The target is the bacterial XisI protein.

Target sequence: MDKLNQYQTIIQDLLLEHAKTKPAYGDIEVDVSFDAERHHYQIWHTGWLQKRWVHHCPMHFTIRNNKIWLLANSTEYDLAQELVEQGVPKQDIVLGFHPSYMRELSDYAVG

Starting minibinder sequence: GRLRRKMPQVARRVPVGDLLVEDVAARIAPGSEFDEDTEAFYVREPGKVIEVRYNPSENEVIVKDYDFFLVDEDDQ

Predicted starting complex, target first:
């Protein structure tokens, strides 16, 4: 499937680039986790920030019905726009972490 | 008519330090309310949504402004 394969490649390259940047403080490991069979693509942060145990997924994509679902973005980056800049049509991008009533107010797909 | 547009996100990073996340959110976005479903604080006004989301990895809140404009529904 050319579209599915194209989107998988875009997502993986995007996450690998973001994974080069570590959190500014603490002793935090940055790992990518790619499940190409179930189409879940994630960055994980694990480690200690002073007295705080960090176990957090700042970025998470999945592919459903040939659309890219952004399931997590706790960062300052506009990941959906980054997908657009890589050639993904807005109607193939879903802001999955927003409820449907918010998704209806955007140029991205509702589902 | 429905307000519709996702403006380019204006994201700002604000350190939390030793403060409570909710106190930082209240200072940045007065009148914001926590939304349990999205796990972020929001100010929702006509034409504007401010979202304040905690990033545990940096101990920061990320402030995003979503600007909307009226869309003539007869065009769609």
């Amino acid at each position: 499937m050319d579209k599915l394969n194209q989107y998988q490649t875009i997502i993986q390259d995007l996450l690998l680039e973001h994974a080069k940047t570590k959190p500014a403080y603490g002793d935090i490991e940055v790992d990518v986790s790619f499940d190409a069979e179930r189409h879940h693509y994630q960055i994980w942060h694990t480690g200690w920030l002073q007295k705080r145990w960090v176990h957090h997924c700042p970025m998470h994509f999945t592919i459903r019905n040939n659309k890219i679902w952004l399931l997590a973005n706790s960062t300052e980056y506009d990941l959906a726009q980054e997908l657009v800049e890589q050639g993904v049509p807005k109607q193939d991008i879903v802001l999955g972490f927003h409820p449907s009533y918010m998704r209806e107010l955007s140029d991205y797909a509702v589902g | 008519g429905r307000l519709r547009r996702k403006m380019p996100q204006v994201a700002r990073r604000v350190p939390v330090g030793d403060l409570l996340v909710e106190d930082v959110a209240a200072r940045i976005a007065p009148g914001s309310e926590f939304d349990e479903d999205t796990e972020a604080f929001y100010v929702r006004e006509p034409g504007k949504v401010i979202e304040v989301r905690y990033n545990p990895s940096e101990n920061e809140v990320i402030v995003k402004d979503y600007d909307f404009f009226l869309v003539d529904e007869d065009d769609q």

All the structures and binding outcomes that follow come from computation, and none has been measured.

We begin with I to F at position 62, where the binder's isoleucine, in its fifth strand, rests against the target's loop residues T75 and E76. This mutation is predicted to be damaging. The variant has no reliable docking pose, so its contacts are unknown, but a rigid ring may be too bulky here. The starting design remains our parent sequence, the best so far.

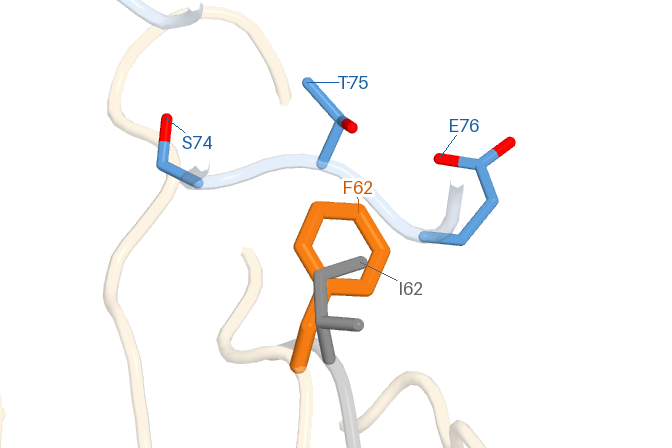
I to F at position 62 beside target S74, T75 and E76, with the old side chain in gray, the new one in orange and target residues in blue. Each close-up shows one of several predicted models, with close polar atoms joined by dashes; the text goes by what most predictions agree on, which may be fewer bonds.

Round two tries I to V at position 62, shortening the same side chain that lies on target T75 and E76. The prediction is that this is severely damaging, again without a dependable pose. Since a larger and a smaller hydrophobic residue both fare worse, the loop probably needs isoleucine's particular reach and shape.

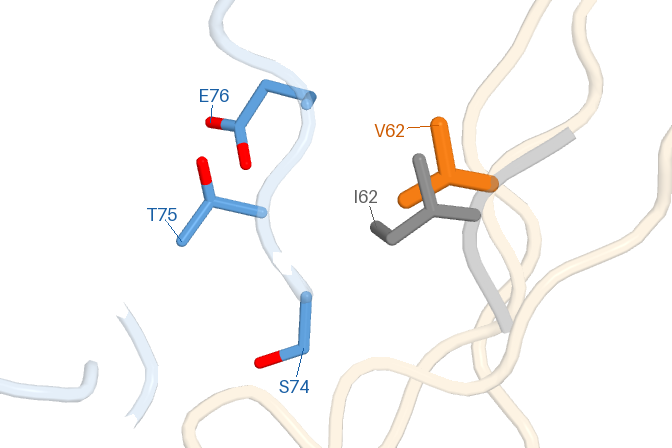
I to V at position 62, overlaid on the parent's pose, near target S74, T75 and E76.

Next is R to L at position 13, in the binder's first strand, where the arginine lies against target E76 and forms a salt bridge with it. The mutation is predicted to be highly damaging, and the binder cannot be placed with confidence. Leucine can pack but cannot pair with a carboxylate, so the missing charge is a likely cause.

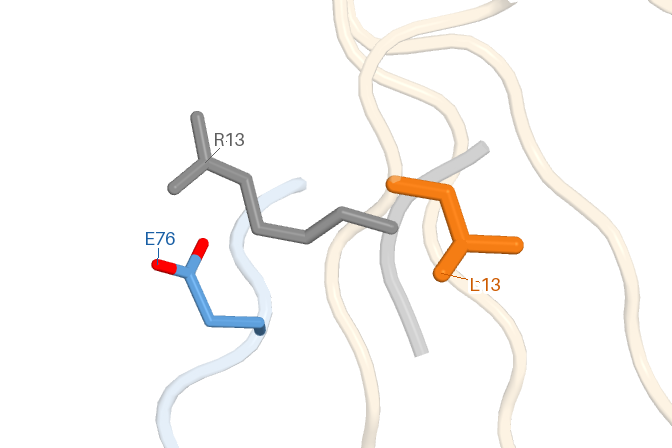
R to L at position 13, overlaid on the parent's pose, with target E76.

Round four makes N to Q at position 59, at the start of the binder's fifth strand. The asparagine only grazes target L49 and R52. Adding this one methylene is predicted to be severely damaging, and no trustworthy pose emerges. Such light contacts do not explain so large an effect.

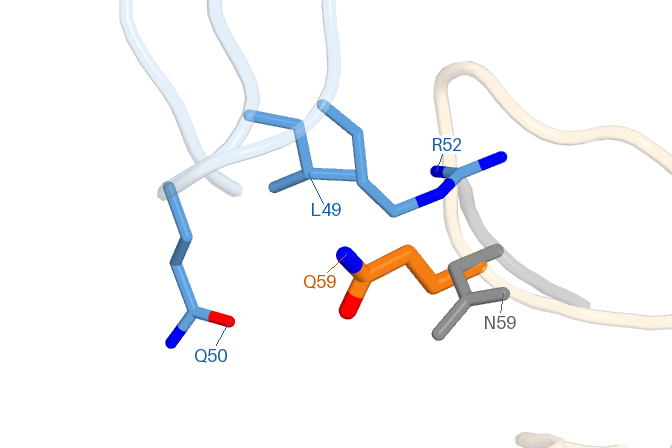
N to Q at position 59, overlaid on the parent's pose, near target L49, Q50 and R52.

In the neighboring binder loop we have S to G at position 57. The serine sits against H45, on a target strand, and hydrogen bonds to it. Glycine is predicted to be damaging, leaving the docking uncertain. It has no hydroxyl to offer the histidine and may also loosen the loop.

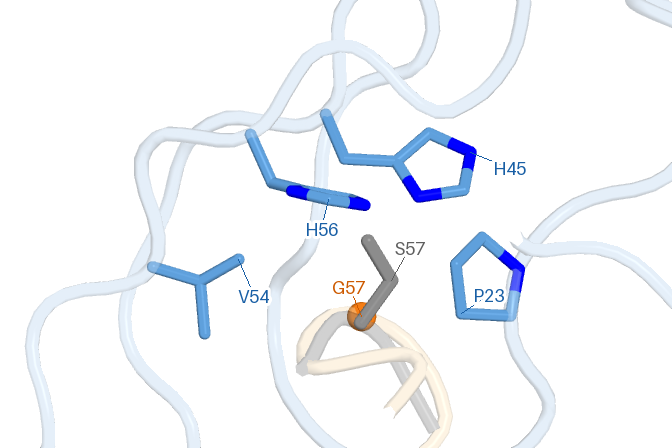
S to G at position 57 among target P23, H45, V54 and H56.

Round six is R to S at position 53, on the binder's fourth strand, where the arginine leans on target S74. Here the prediction is strongly damaging, with no settled pose to inspect. Serine is plausibly too short to cover the surface that arginine reaches, though the lost charge could matter too.

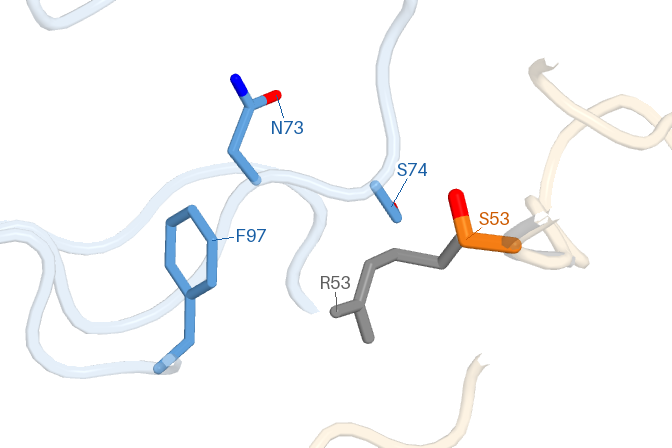
R to S at position 53, overlaid on the parent's pose, with target N73, S74 and F97.

Now comes R to N at position 13, another replacement for the binder's salt bridge partner of target E76. This is predicted to be very damaging, and the pose is again unreliable. Neither a hydrophobic nor a polar neutral residue stands in for arginine, which suggests that E76 wants a long, positively charged neighbor. The parent sequence is still the starting design.

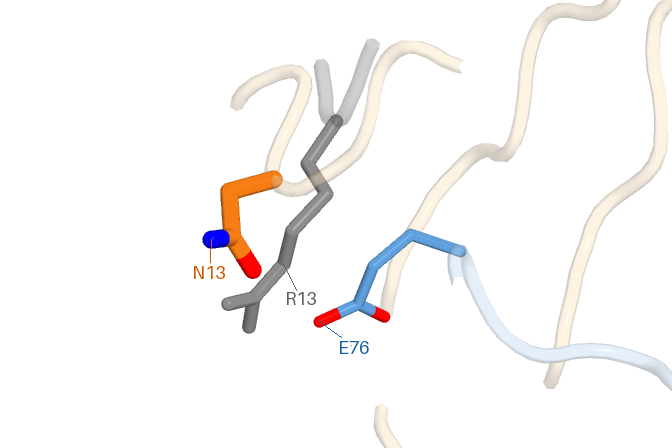
R to N at position 13, overlaid on the parent's pose, with target E76.

Round eight brings E to F at position 58. This binder loop glutamate touches target P23 and hydrogen bonds to the backbone of target A24. The mutation is predicted to be advantageous. F58 gives up the hydrogen bond but stays on P23, and elsewhere binder Y42 gains packing against target P99, as does binder Y66 against target M102. An uncharged, hydrophobic side chain probably suits the proline ring better than a carboxylate does. F58 joins the parent sequence.

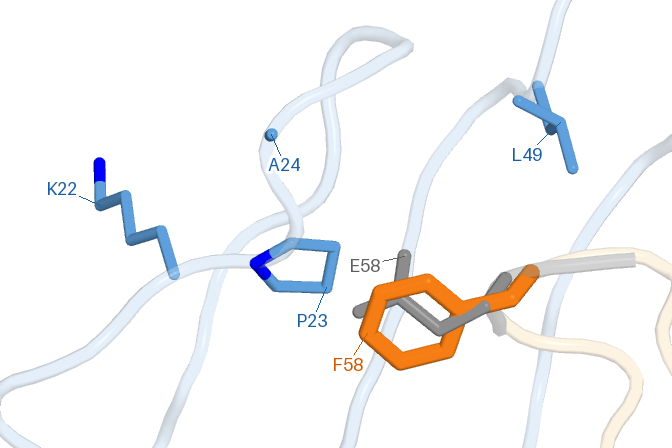
E to F at position 58 near target K22, P23, A24 and L49.

Round nine combines R to S at position 44 with F to H at position 68. Both binder strand residues lie against a target helix, R44 on Y101 and F68 on L105. Together, the mutations are predicted to be damaging. H68 still meets L105, but S44 has no lasting contact, and binder Y42 slips off target P99. Less nonpolar cover for the helix is a reasonable explanation, though we cannot divide the blame between the two.

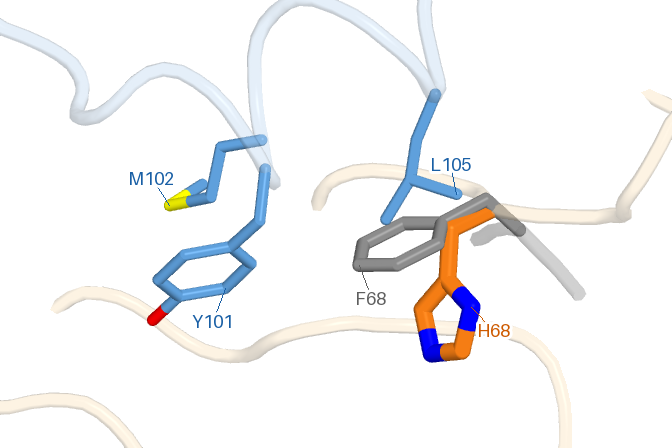
F to H at position 68 beside target Y101, M102 and L105.

We return to the binder's loop for S to H at position 57, replacing the serine that touches and hydrogen bonds to target H45. Histidine is predicted to be severely damaging, and yields no convincing pose. Taken with glycine, this suggests a tight site that needs a hydrogen bonding group but has little room for a ring.

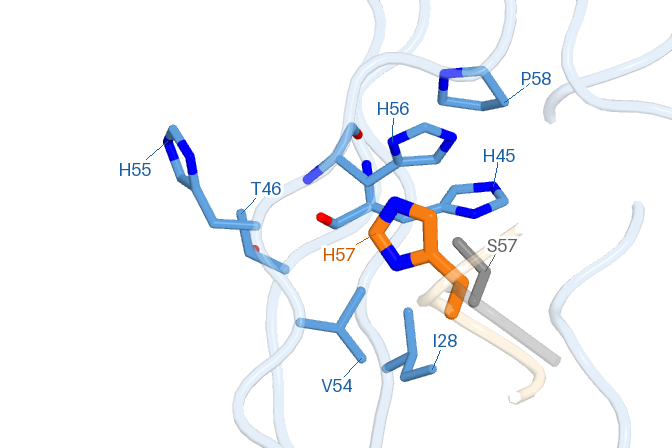
S to H at position 57, overlaid on the parent's pose, with target residues including I28, H45, V54 and H56.

Round eleven is Y to D at position 54, on the binder's fourth strand, where the tyrosine now just brushes target R52 and S74. The change is predicted to be damaging. D54 does form a salt bridge with R52, but binder E60 ends up near the like charge of target E76, and binder Q9, T38 and Y42 lose their packing on target D78, H98 and P99, respectively. The new ion pair apparently cannot pay for a poorer fit elsewhere.

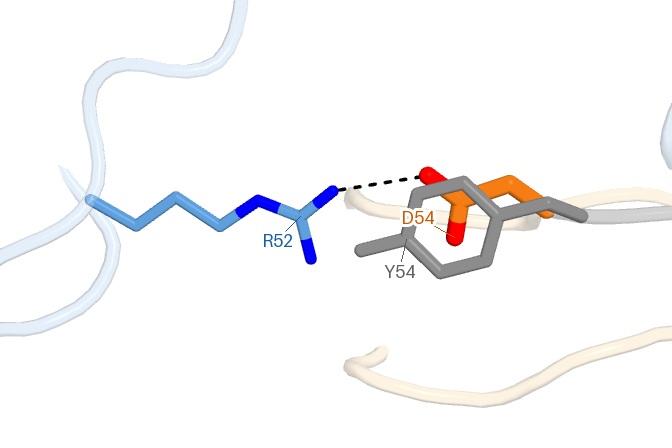
Y to D at position 54 with target R52.

On the binder's third strand, consider Y to M at position 42, whose ring lies across target P99 and M102. The prediction for methionine is damaging. It keeps M102 but not P99, while binder T38 leaves target F97 and H98, and binder Q9 leaves target D78. A broad, flat ring seems to span this patch better than a flexible chain, and may steady its neighbors.

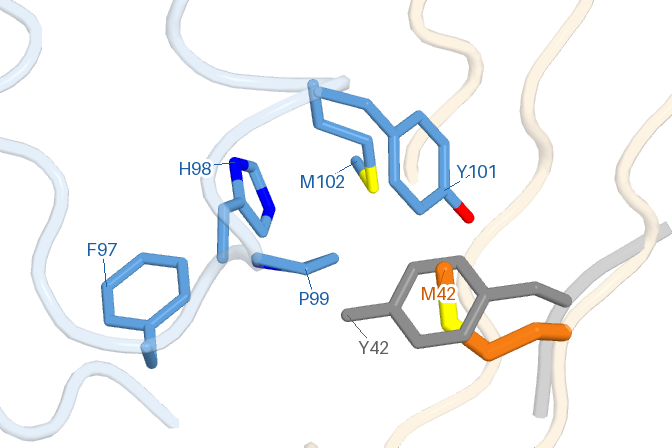
Y to M at position 42 near target F97, H98, P99, Y101 and M102.

Round thirteen pairs D to E at position 67, in the binder's fifth strand, with E to D at position 73, in a loop near its end. Neither original residue holds a stable contact with the target. The pair is predicted to be advantageous. The new residues make no stable contact either, so the contacts offer no explanation, and neither mutation can be credited alone. Both enter the parent sequence.

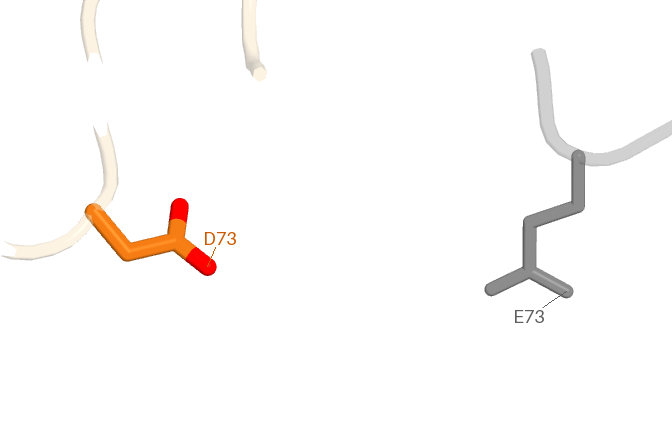
E to D at position 73, with the old binder overlaid on the new pose and no target residue close enough to draw.

At the other end of the binder we try R to M at position 2, a loop residue with no persistent target contact. This is predicted to be tolerated, with essentially no change. Methionine finds no lasting partner either, as one might expect at a loose terminus, and the parent sequence keeps its arginine.

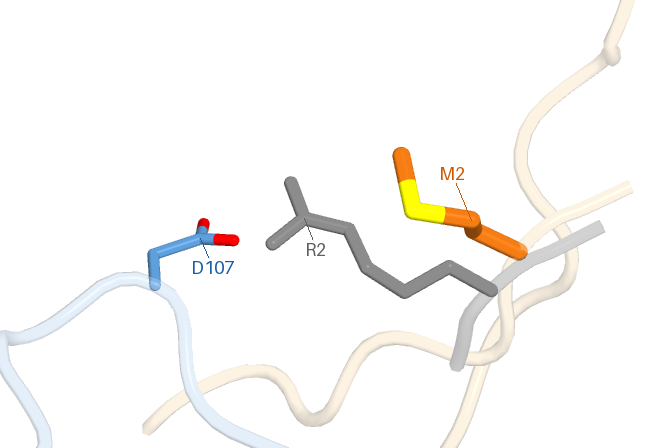
R to M at position 2 with target D107.

Round fifteen is P to R at position 8, where the proline sits in the binder's first strand without steadily touching the target. The mutation is predicted to be strongly advantageous. R8 makes no steady contact itself, but binder R5 now lies against target L105 and hydrogen bonds to the backbone of target E104 and S106. Proline lacks a backbone NH and fits poorly in strands, so replacing it may let this segment settle against the target. The added positive charge could also contribute. We carry R8 forward.

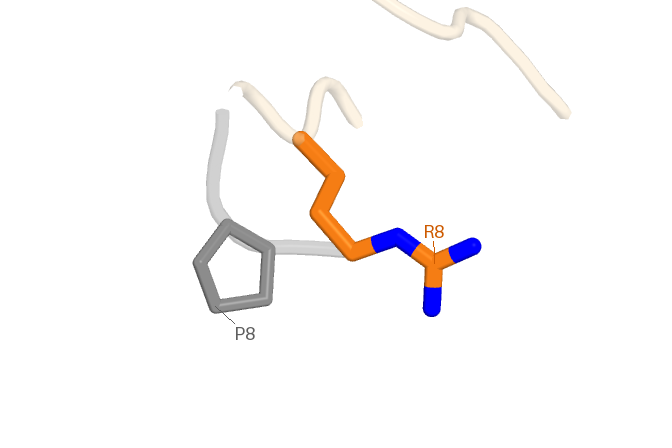
P to R at position 8, with no target residue close enough to draw.

Then we have F to V at position 58, exchanging the binder ring that rests on target P23. Valine is predicted to be tolerated, performing about as well as phenylalanine. It only skims target P23 and L49, so the earlier gain may owe more to removing glutamate than to adding a ring. F58 stays in the parent sequence.

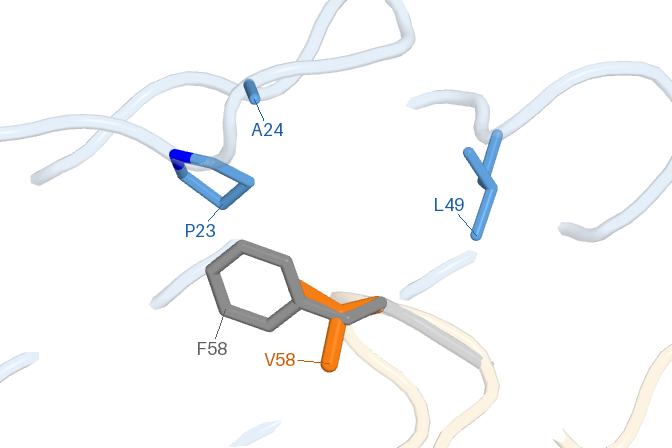
F to V at position 58 near target P23, A24 and L49.

Round seventeen makes T to I at position 38, in a binder loop that nestles against target F97, H98 and P99. This one is predicted to be damaging. I38 contacts P99 and M102 instead, and binder Y42 loses both of those partners. Binder R53 also loses a hydrogen bond to the target's F97 backbone, although binder M7 picks up target L95. The larger side chain seems to compete with Y42 for the same surface.

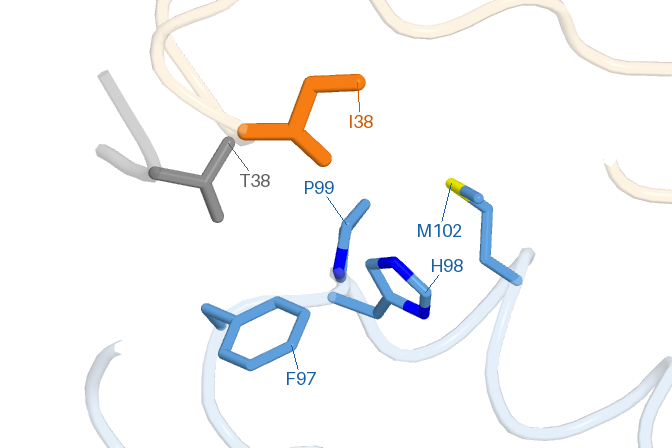
T to I at position 38 beside target F97, H98, P99 and M102.

Round eighteen joins N to S at position 55 with N to E at position 59. Binder N55 lies on target S74 and hydrogen bonds to its backbone, while binder N59 now rests on target R52. The combination is predicted to be severely damaging. The binder shifts, S55 has no steady contact, and E59 meets target Y25. Binder M7, F58 and K64 gain contacts, but binder T38 comes away from target F97, H98 and P99. The asparagines may help hold the binder in register, though their roles cannot be separated here.

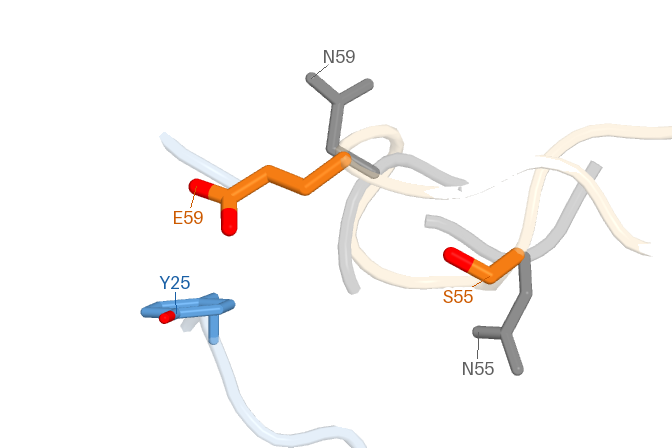
N to S at position 55 and N to E at position 59, with the old binder overlaid on the new pose and target Y25 drawn.

The best design overall is therefore the parent sequence from round fifteen, carrying R8, F58, E67 and D73. It has a confidently modelled interface and is predicted to bind far better than the starting design.

Final sequence: GRLRRKMRQVARRVPVGDLLVEDVAARIAPGSEFDEDTEAFYVREPGKVIEVRYNPSFNEVIVKDYEFFLVDDDDQ

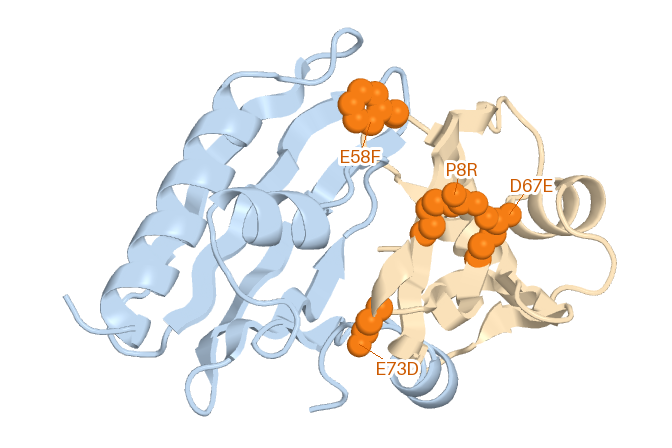
The whole final complex, with the target in pale blue, the binder in pale orange and the side chains that differ from the start as orange spheres.

So what does XisI want from a binder? Along the target's loop from S74 to D78, the predictions favor a long cation at binder position 13 to pair with E76, isoleucine at 62, and arginine at 53 reaching over S74. Binder N55 and K64 add hydrogen bonds to that loop's backbone, though neither was tested alone. Target H45 favors a small hydrogen bonding residue, serine, at binder position 57. Beside it, the predictions prefer an uncharged, hydrophobic residue at 58, and asparagine at 59.

On the target's stretch from F97 to L105, they favor a compact threonine at binder position 38 and an aromatic ring at 42, supported by binder R44, Y66 and F68. They also favor arginine over proline at 8, with binder R5 reaching the target's backbone at E104 and S106, and, for unclear reasons, binder E67 and D73 together.

The predictions argue against resizing the closely fitted residues at binder positions 38, 57 and 62, removing the charge at 13, or trading the tyrosine at 54 for a salt bridge that unsettles the rest of the interface.